Sequence changes in a minibinder modelled against a Cyclophyllidea peptidylprolyl isomerase

Target sequence: MLLTLAVGLVCVAGLNAEKLKEVEVEILGVPCRKFVQKGDYVHVFYVGRLYESKKQFDSNVGGEPIRITVGGGQVIAGWEEGLVGTCEGERRRLRIPSSMGYGARGYGDLIPPDSDLEFDIEVVRIDKRKEEF

Starting 73-residue minibinder: DERFEIEEGEDYIRVAGFYENEDGEKMSRMSFAFNKKIFTYETLQDAYDQFEDKMSEEEREKFEKLLEKYANQ

Computed backbone of the complex, before any changes:
């Protein structure tokens, strides 16, 4: 019996000095029972770093999870894209181009202009939204 | 020791709390970036509910003005 394994993970090596062109998803968790869909409420722990330097600029680890509506416009576009399909209990690493993050403007002293970002996220709870009719 | 920033820009409203870690570095916590083309009053209110107990009275008043501004949009 030949076992065919579908490769669902695409590894794109991020080179120094090279800017990201799209969201890259690395799955760091276990297989899925319940997964994020657009419209769901998700409860998330995260650590955010500048992609190039790996300097941490944001995290809620040690506090409470942040609750967001996926597709609700509460988070940067790279999160919106990177959260869909995440399983409850799953950890993901998102590598987000600056255009789907804080863009050319950045954010204060924490995020320089045109910064690509890297987030480790953990979806600890999914509340399914009762909608779409 | 936490300070909250609420900044309304052209395309986004940014909300973040800041604290100082054990090494003395400024860090962000509980940040949101509301996309002005997508967010709803409900999603703005939901974020307020999560931040309000950590905000100063002045910061809460500023956020509440945002809620009032967007309540009818």
């Amino acid at each position: 019996m030949l076992l065919t394994l579908a490769v669902g993970l695409v590894c794109v090596a991020g080179l120094n000095a090279e800017k990201l062109k799209e969201v890259e998803v690395e799955i760091l968790g276990v297989p899925c029972r319940k997964f994020v869909q657009k419209g769901d409420y998700v409860h998330v722990f995260y650590v955010g770093r500048l992609y190039e330097s790996k300097k941490q600029f944001d995290s809620n680890v040690g506090g409470e999870p942040i609750r967001i509506t996926v597709g609700g416009g509460q988070v940067i576009a790279g999160w919106e894209e990177g959260l869909v399909g995440t399983c409850e209990g799953e950890r993901r690493r998102l590598r987000i181009p600056s255009s789907m993050g804080y863009g050319a403007r950045g954010y204060g002293d924490l995020i320089p202009p045109d910064s690509d970002l890297e987030f480790d996220i953990e979806v600890v709870r999914i509340d399914k939204r009762k909608e779409e009719f | 020791d936490e300070r909250f920033e609420i900044e309304e820009g052209e395309d986004y409203i940014r909300v973040a709390g800041f604290y100082e870690n054990e090494d003395g570095e400024k860090m962000s916590r509980m940040s949101f970036a509301f996309n002005k083309k997508i967010f709803t009053y409900e999603t703005l209110q939901d974020a307020y509910d999560q931040f309000e107990d950590k905000m100063s009275e002045e910061e809460r008043e500023k956020f509440e003005k945002l809620l009032e501004k967007y309540a009818n949009q």

The site spanned strand and loop residues of the target. The binder's third strand formed backbone hydrogen bonds with target Phe57 and Ser59 at one end and Gly73, Gln74 and Val75 at the other. Its first two strands faced the target loop carrying Arg105, Tyr107 and Leu110, while its first helix lay against target Tyr41, Arg67 and Gly72.

All structures and binding effects here are model predictions, and experiments might show otherwise. Each mutant was made from the current lead, initially the starting design, and compared with it.

1. After F34I, the binder showed parity in predicted affinity with the current lead. On the binder's third strand, isoleucine packed against target Gln74 as phenylalanine had, suggesting that this contact did not require an aromatic ring. The change was not kept.

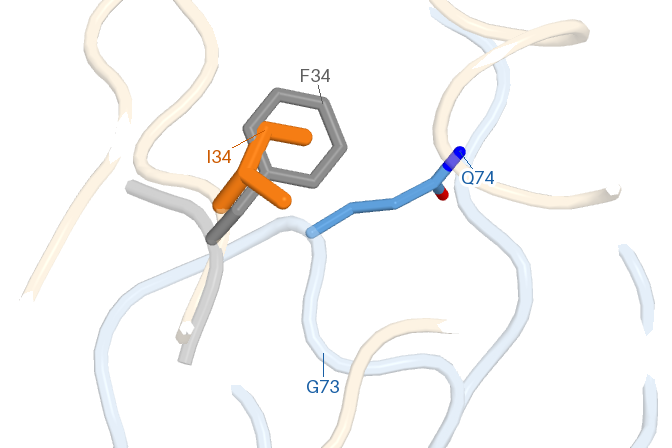
F34I beside target Gly73 and Gln74, with the old side chain gray, the new one orange and target residues blue. Each close-up shows one of several predicted models, with close polar atoms joined by dashes; the text follows the consensus of the predictions, so the two can differ.

2. A33F was predicted to bind more strongly than the current lead. Binder residue 33, also on the third strand, kept its backbone hydrogen bonds to target Gln74 and Val75. Alanine had packed against target Val75 and Ile76, whereas phenylalanine met Ile76 and reached Tyr102. The larger side chain probably filled this hydrophobic site better, and the mutant became the lead.

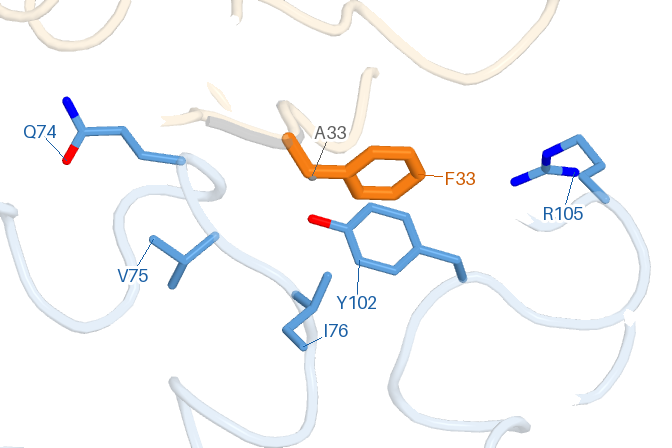
A33F with target Val75, Ile76 and Tyr102.

3. Relative to the current lead, D46P was expected to bind far worse. Binder Asp46, in the first helix, had formed a salt bridge with target Arg67, and the mutant could not be placed on the target with confidence. Proline removes both the charge and the amide hydrogen used in helical bonding, so either loss may have mattered. It was discarded.

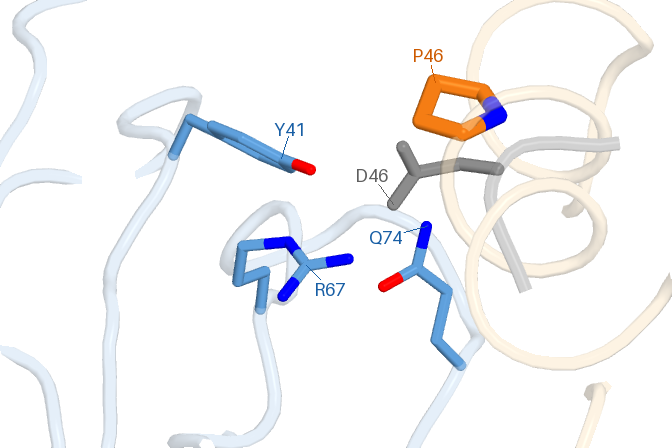
D46P with target Tyr41, Arg67 and Gln74.

4. When F34H was modelled, the complex was greatly destabilized. Binder Phe34 had rested against target Gln74, but histidine yielded no reliable binding arrangement and was dropped. Since isoleucine had been tolerated, the polarity of the imidazole ring was a plausible cause.

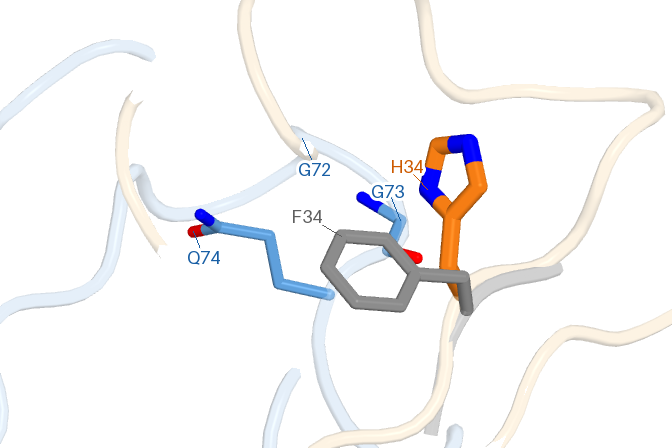
F34H laid onto the earlier design's pose, near target Gly72, Gly73 and Gln74.

5. The F18W mutant was predicted to bind about as strongly as the current lead. Phe18, on the binder's second strand, had packed against target Tyr107 and Leu110, while tryptophan made no persistent contact. Binder Arg14 gained a hydrogen bond to target Tyr107, and binder Met30 lost its backbone bond to target Tyr46. The extra bulk offered no evident benefit and was not retained.

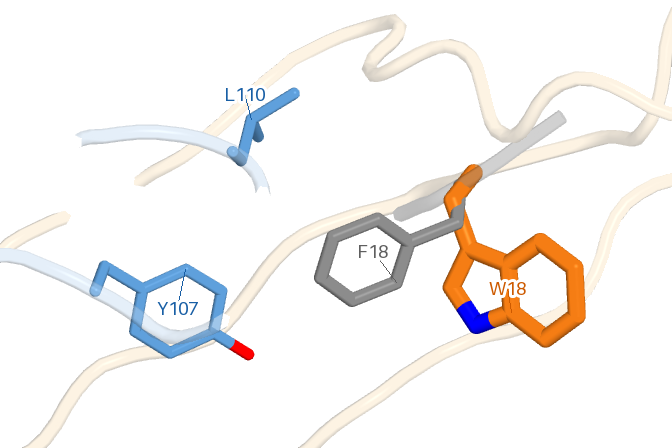
F18W with target Tyr107 and Leu110.

6. With F18I in place, the binder was predicted to hold the target more tightly, and this mutant became the lead. Isoleucine only grazed target Tyr107 and Leu110, where phenylalanine had packed, although binder Lys26 now rested on Leu110. The contacts did not clearly explain the gain. Side chains branched at the beta carbon favor strands, so the benefit may have arisen within the binder.

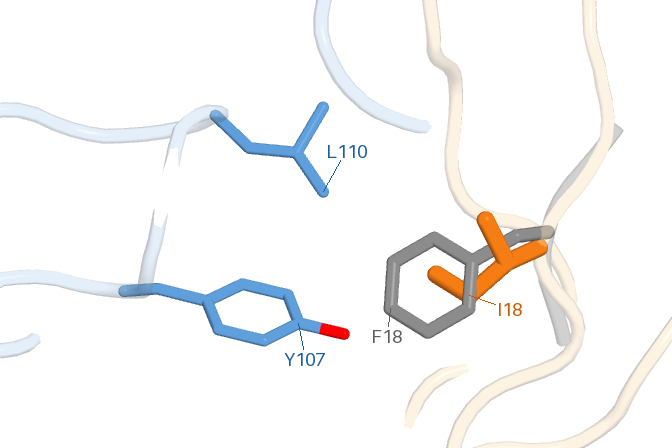
F18I with target Tyr107 and Leu110.

7. After F39K, the binder showed a large loss in predicted affinity. Phe39, in the binder loop before the first helix, had packed against target Gly73 in the starting design, and the lysine mutant had no dependable position on the target. That contact had already lapsed in mutants 1 and 2 without apparent harm, so the ring may have mattered more for supporting the binder's own loop. The change was set aside.

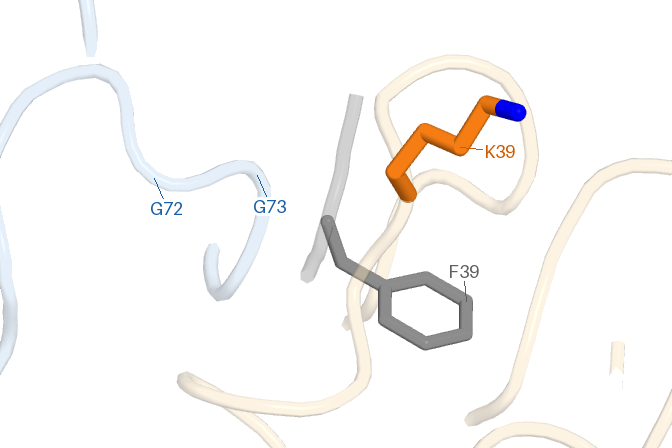
F39K laid onto the earlier design's pose, near target Gly72 and Gly73.

8. K26M+D46W+Q50W was predicted to be far weaker than the current lead. Binder Lys26, on the third strand, had touched target Leu110. In the helix, binder Asp46 had paired with target Arg67, while binder Gln50 had packed on that arginine and hydrogen-bonded to its backbone. No convincing complex emerged, and the mutant was dropped. Bulky tryptophans may have suited this polar patch poorly, but no single change could be blamed.

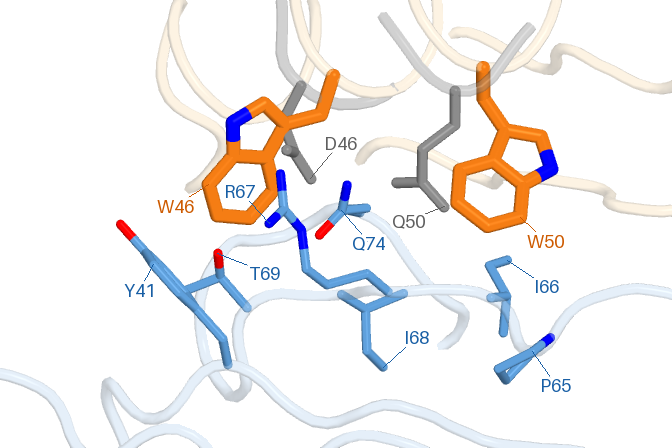
D46W and Q50W with target Tyr41, Ile66, Arg67 and Gln74.

9. Relative to the current lead, S31W+F32I+F33Q was expected to bind far worse. These changes altered the middle of the binder's third strand, where Ser31 had hydrogen-bonded to target Tyr46 and Asp58, Phe32 had packed on target Ile66 and Gln74, and Phe33 on target Val75, Ile76 and Tyr102. The mutant's placement was uncertain, and it was discarded. Crowding at position 31, reduced packing at 32 and polarity at 33 were all possible causes.

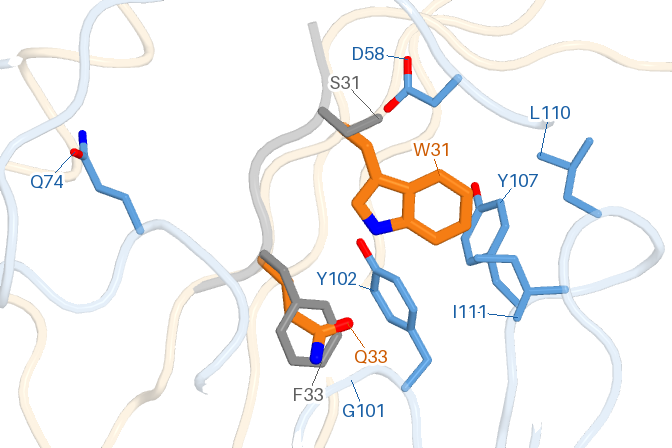
S31W and F33Q with target Asp58, Gln74, Tyr102 and Tyr107.

10. When F33Y was modelled, the stability of the complex was essentially unaffected. Tyrosine preserved the backbone bonds and the packing on target Ile76 and Tyr102, no longer packed on Val75, and added a hydrogen bond to target Arg105. Such a bond may gain little if both groups can otherwise bond to water. The lead kept Phe33.

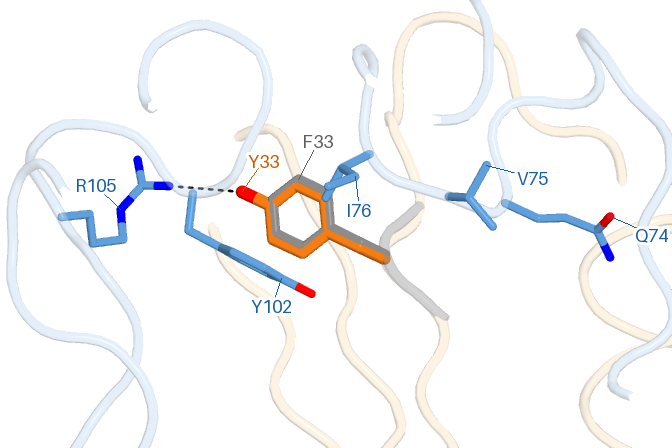
F33Y with target Ile76, Tyr102 and Arg105.

11. The I18V mutant was computed to bind about as strongly as the current lead. Valine gave up the marginal contacts that isoleucine had made with target Tyr107 and Leu110. This fitted the idea that a branched, strand-favoring residue mattered more here than direct packing. Ile18 stayed in the binder.

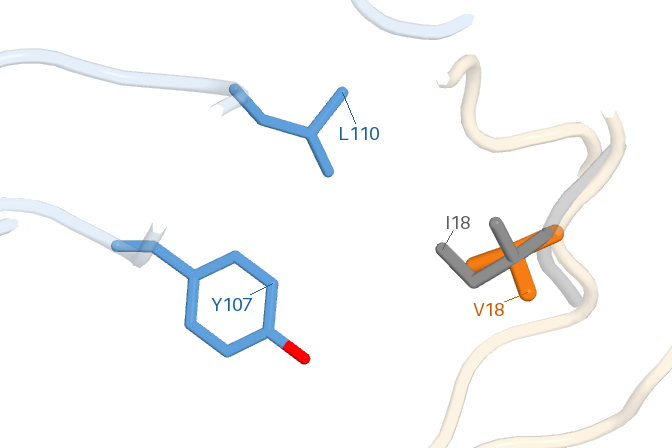
I18V with target Tyr107 and Leu110.

12. Once F34V was introduced, the binder was predicted to hold the target far more loosely. Phenylalanine had packed on target Gln74, whereas valine only brushed Gly73 and Gln74, and the change was not kept. Taken with the isoleucine and histidine mutants, this suggested that position 34 needed both nonpolar character and sufficient size, although those mutants had been made in earlier backgrounds.

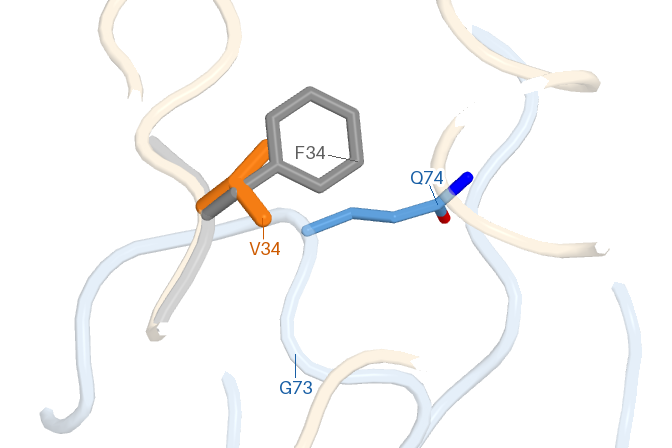
F34V with target Gly73 and Gln74.

13. After F33V, predicted affinity remained level with that of the current lead. Valine kept the backbone bonds to target Gln74 and Val75 and, though it no longer packed on Val75, still reached Ile76 and Tyr102. The advantage over alanine therefore seemed to lie in nonpolar bulk reaching Tyr102, with no need for a ring. Phe33 was retained.

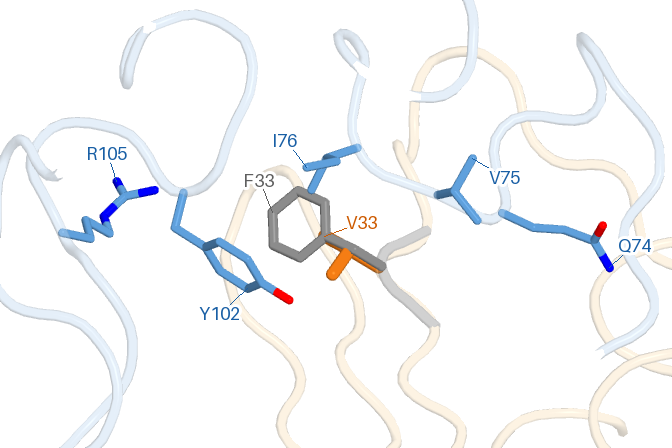
F33V with target Val75, Ile76 and Tyr102.

14. S28H and the current lead were roughly equivalent in predicted binding. On the binder's third strand, residue 28 still paired through its backbone with target Phe57 and Ser59. Histidine lost serine's side-chain hydrogen bonds to target Asp58 and the Phe57 backbone, but packed on Asp58, Tyr107 and Leu110. The exchange apparently balanced out, and serine stayed.

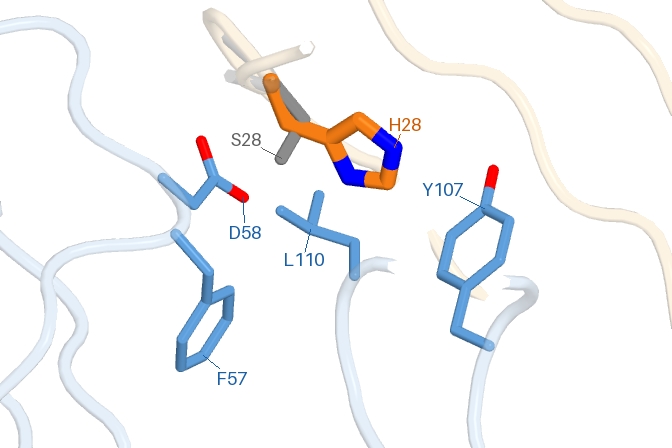
S28H with target Phe57, Asp58, Tyr107 and Leu110.

15. Relative to the current lead, M27R was expected to bind about the same. Arginine, early in the binder's third strand, packed on target Gln56 and Phe57 as methionine had, and added a hydrogen bond to the Gln56 backbone. Its long aliphatic stem probably stood in for methionine. The change was not carried forward.

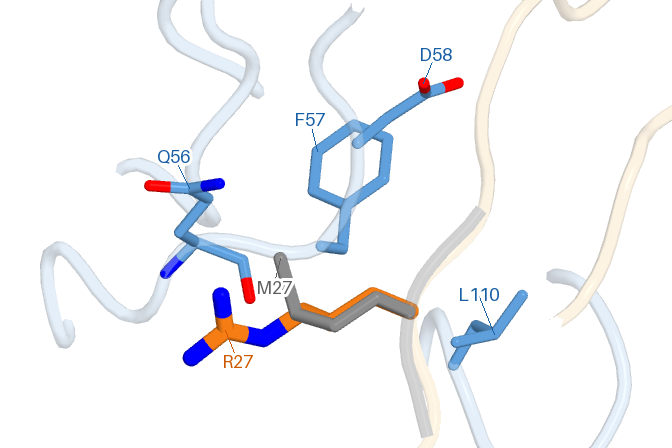
M27R with target Gln56 and Phe57.

16. When Q50V was modelled, the complex was destabilized. Binder Gln50 had reached from the helix to pack on target Arg67 and hydrogen-bond to its backbone, while valine made no lasting contact. Valine is shorter, lacks the amide and favors helices less, any of which could have contributed. Glutamine was kept.

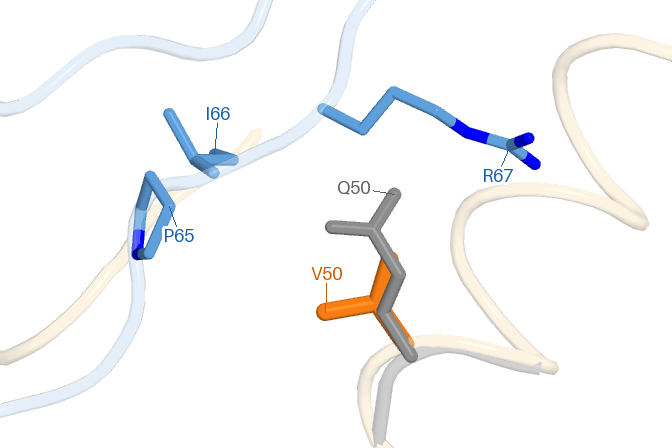
Q50V with target Pro65, Ile66 and Arg67.

17. The M30G mutant was predicted to bind more strongly than the current lead, which it replaced. Met30, on the binder's third strand, had packed on target Asn60 and Ile66 and made a backbone hydrogen bond to target Tyr46. Glycine gave up these contacts and bonded through its backbone to target Asp58, against which binder Ser28 now also packed. Removing the side chain may have let the strand settle more favorably around that aspartate.

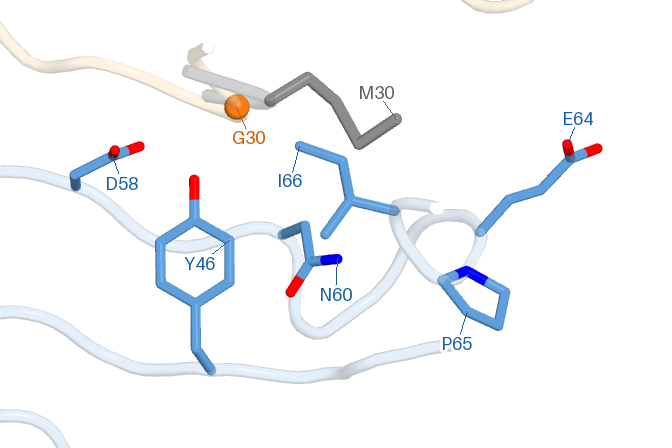
M30G with target Tyr46, Asp58, Asn60 and Ile66.

18. With R14E+G30M+S31L in place, the binder was predicted to hold the target more loosely. On the second strand, binder Glu14 kept the packing on target Tyr107 and gained a salt bridge with target Arg105. Binder Met30 retained the backbone bond to target Asp58, but binder Leu31 traded serine's hydrogen bonds to target Tyr46 and Asp58 for packing on Tyr102 and Tyr107. The return of methionine was suspect given mutant 17, although the lost serine bonds may also have contributed. None of these changes was kept.

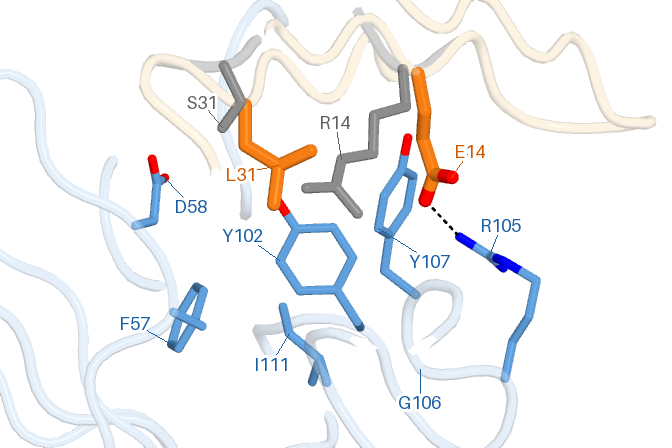
R14E and S31L with target Asp58, Tyr102, Arg105 and Tyr107.

19. After E2I+E5D+Q45L, the binder showed a gain in predicted affinity and became the lead. On its first strand, Asp5 hydrogen-bonded to target Tyr107 as Glu5 had. Binder residues 2, in a loop, and 45, in the helix, made no sustained target contact before or after. Elsewhere, binder Ala16 gained packing on target Tyr107, and binder Asp46 gained packing and a hydrogen bond with target Tyr41, while some packing by binder Lys26, Met27 and Phe32 lapsed. The benefit may have been indirect and could not be assigned to any one change.

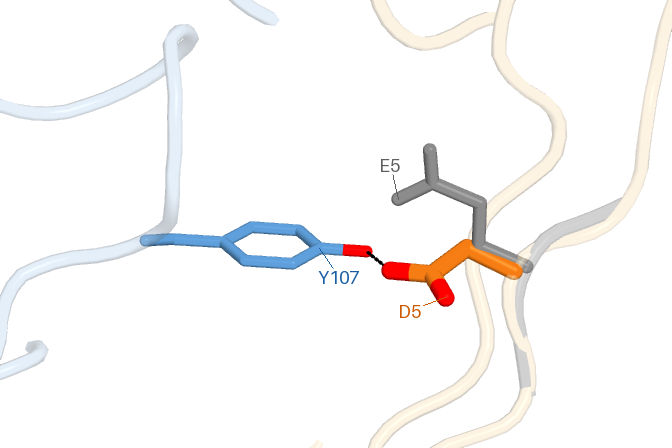
E5D with target Tyr107.

The best design overall was mutant 19, which carried E2I+E5D+F18I+M30G+A33F+Q45L. It was predicted to bind far better than the starting design, with a confidently modelled interface.

Final sequence: DIRFDIEEGEDYIRVAGIYENEDGEKMSRGSFFFNKKIFTYETLLDAYDQFEDKMSEEEREKFEKLLEKYANQ

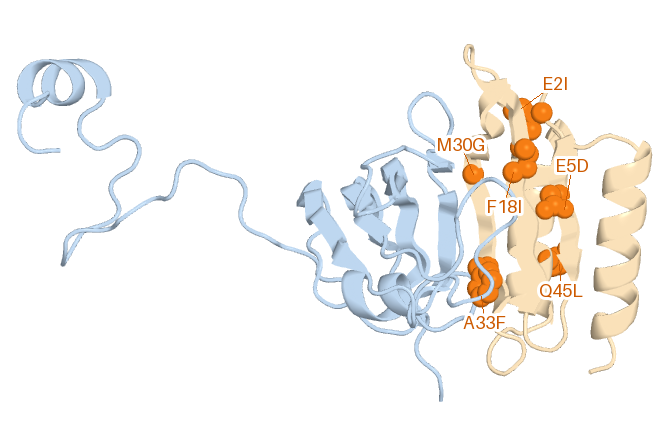
The whole final complex, with the target pale blue, the binder pale orange and side chains that differ from the start shown as orange spheres.

For this target, the predictions favored an interface carried by the binder's third strand, with residues 28, 33 and 35 pairing backbone to backbone with target Phe57, Ser59 and Gly73 to Val75. Glycine was preferred to methionine at binder position 30, beside target Asp58. Binder position 33 suited a nonpolar side chain reaching target Ile76 and Tyr102, with phenylalanine, tyrosine and valine comparable, and position 34 suited phenylalanine or isoleucine against target Gln74. Binder Ser31, bonded to target Tyr46 and Asp58, and Phe32, packed on target Ile66 and Ile68, seemed worth keeping, though neither was changed alone.

Around that strand, the predictions favored isoleucine or valine at binder position 18, phenylalanine at 39, and polar helix residues, with Asp46 facing target Tyr41 and Gln74 and Gln50 reaching target Arg67. Binder positions 27 and 28 tolerated the substitutions tried, and added hydrogen bonds from 27 or 33 brought no clear gain. The changes predicted to be best avoided were histidine or valine at 34, lysine at 39, proline at 46, valine at 50, and the combinations that placed bulky residues at 31 or at both 46 and 50.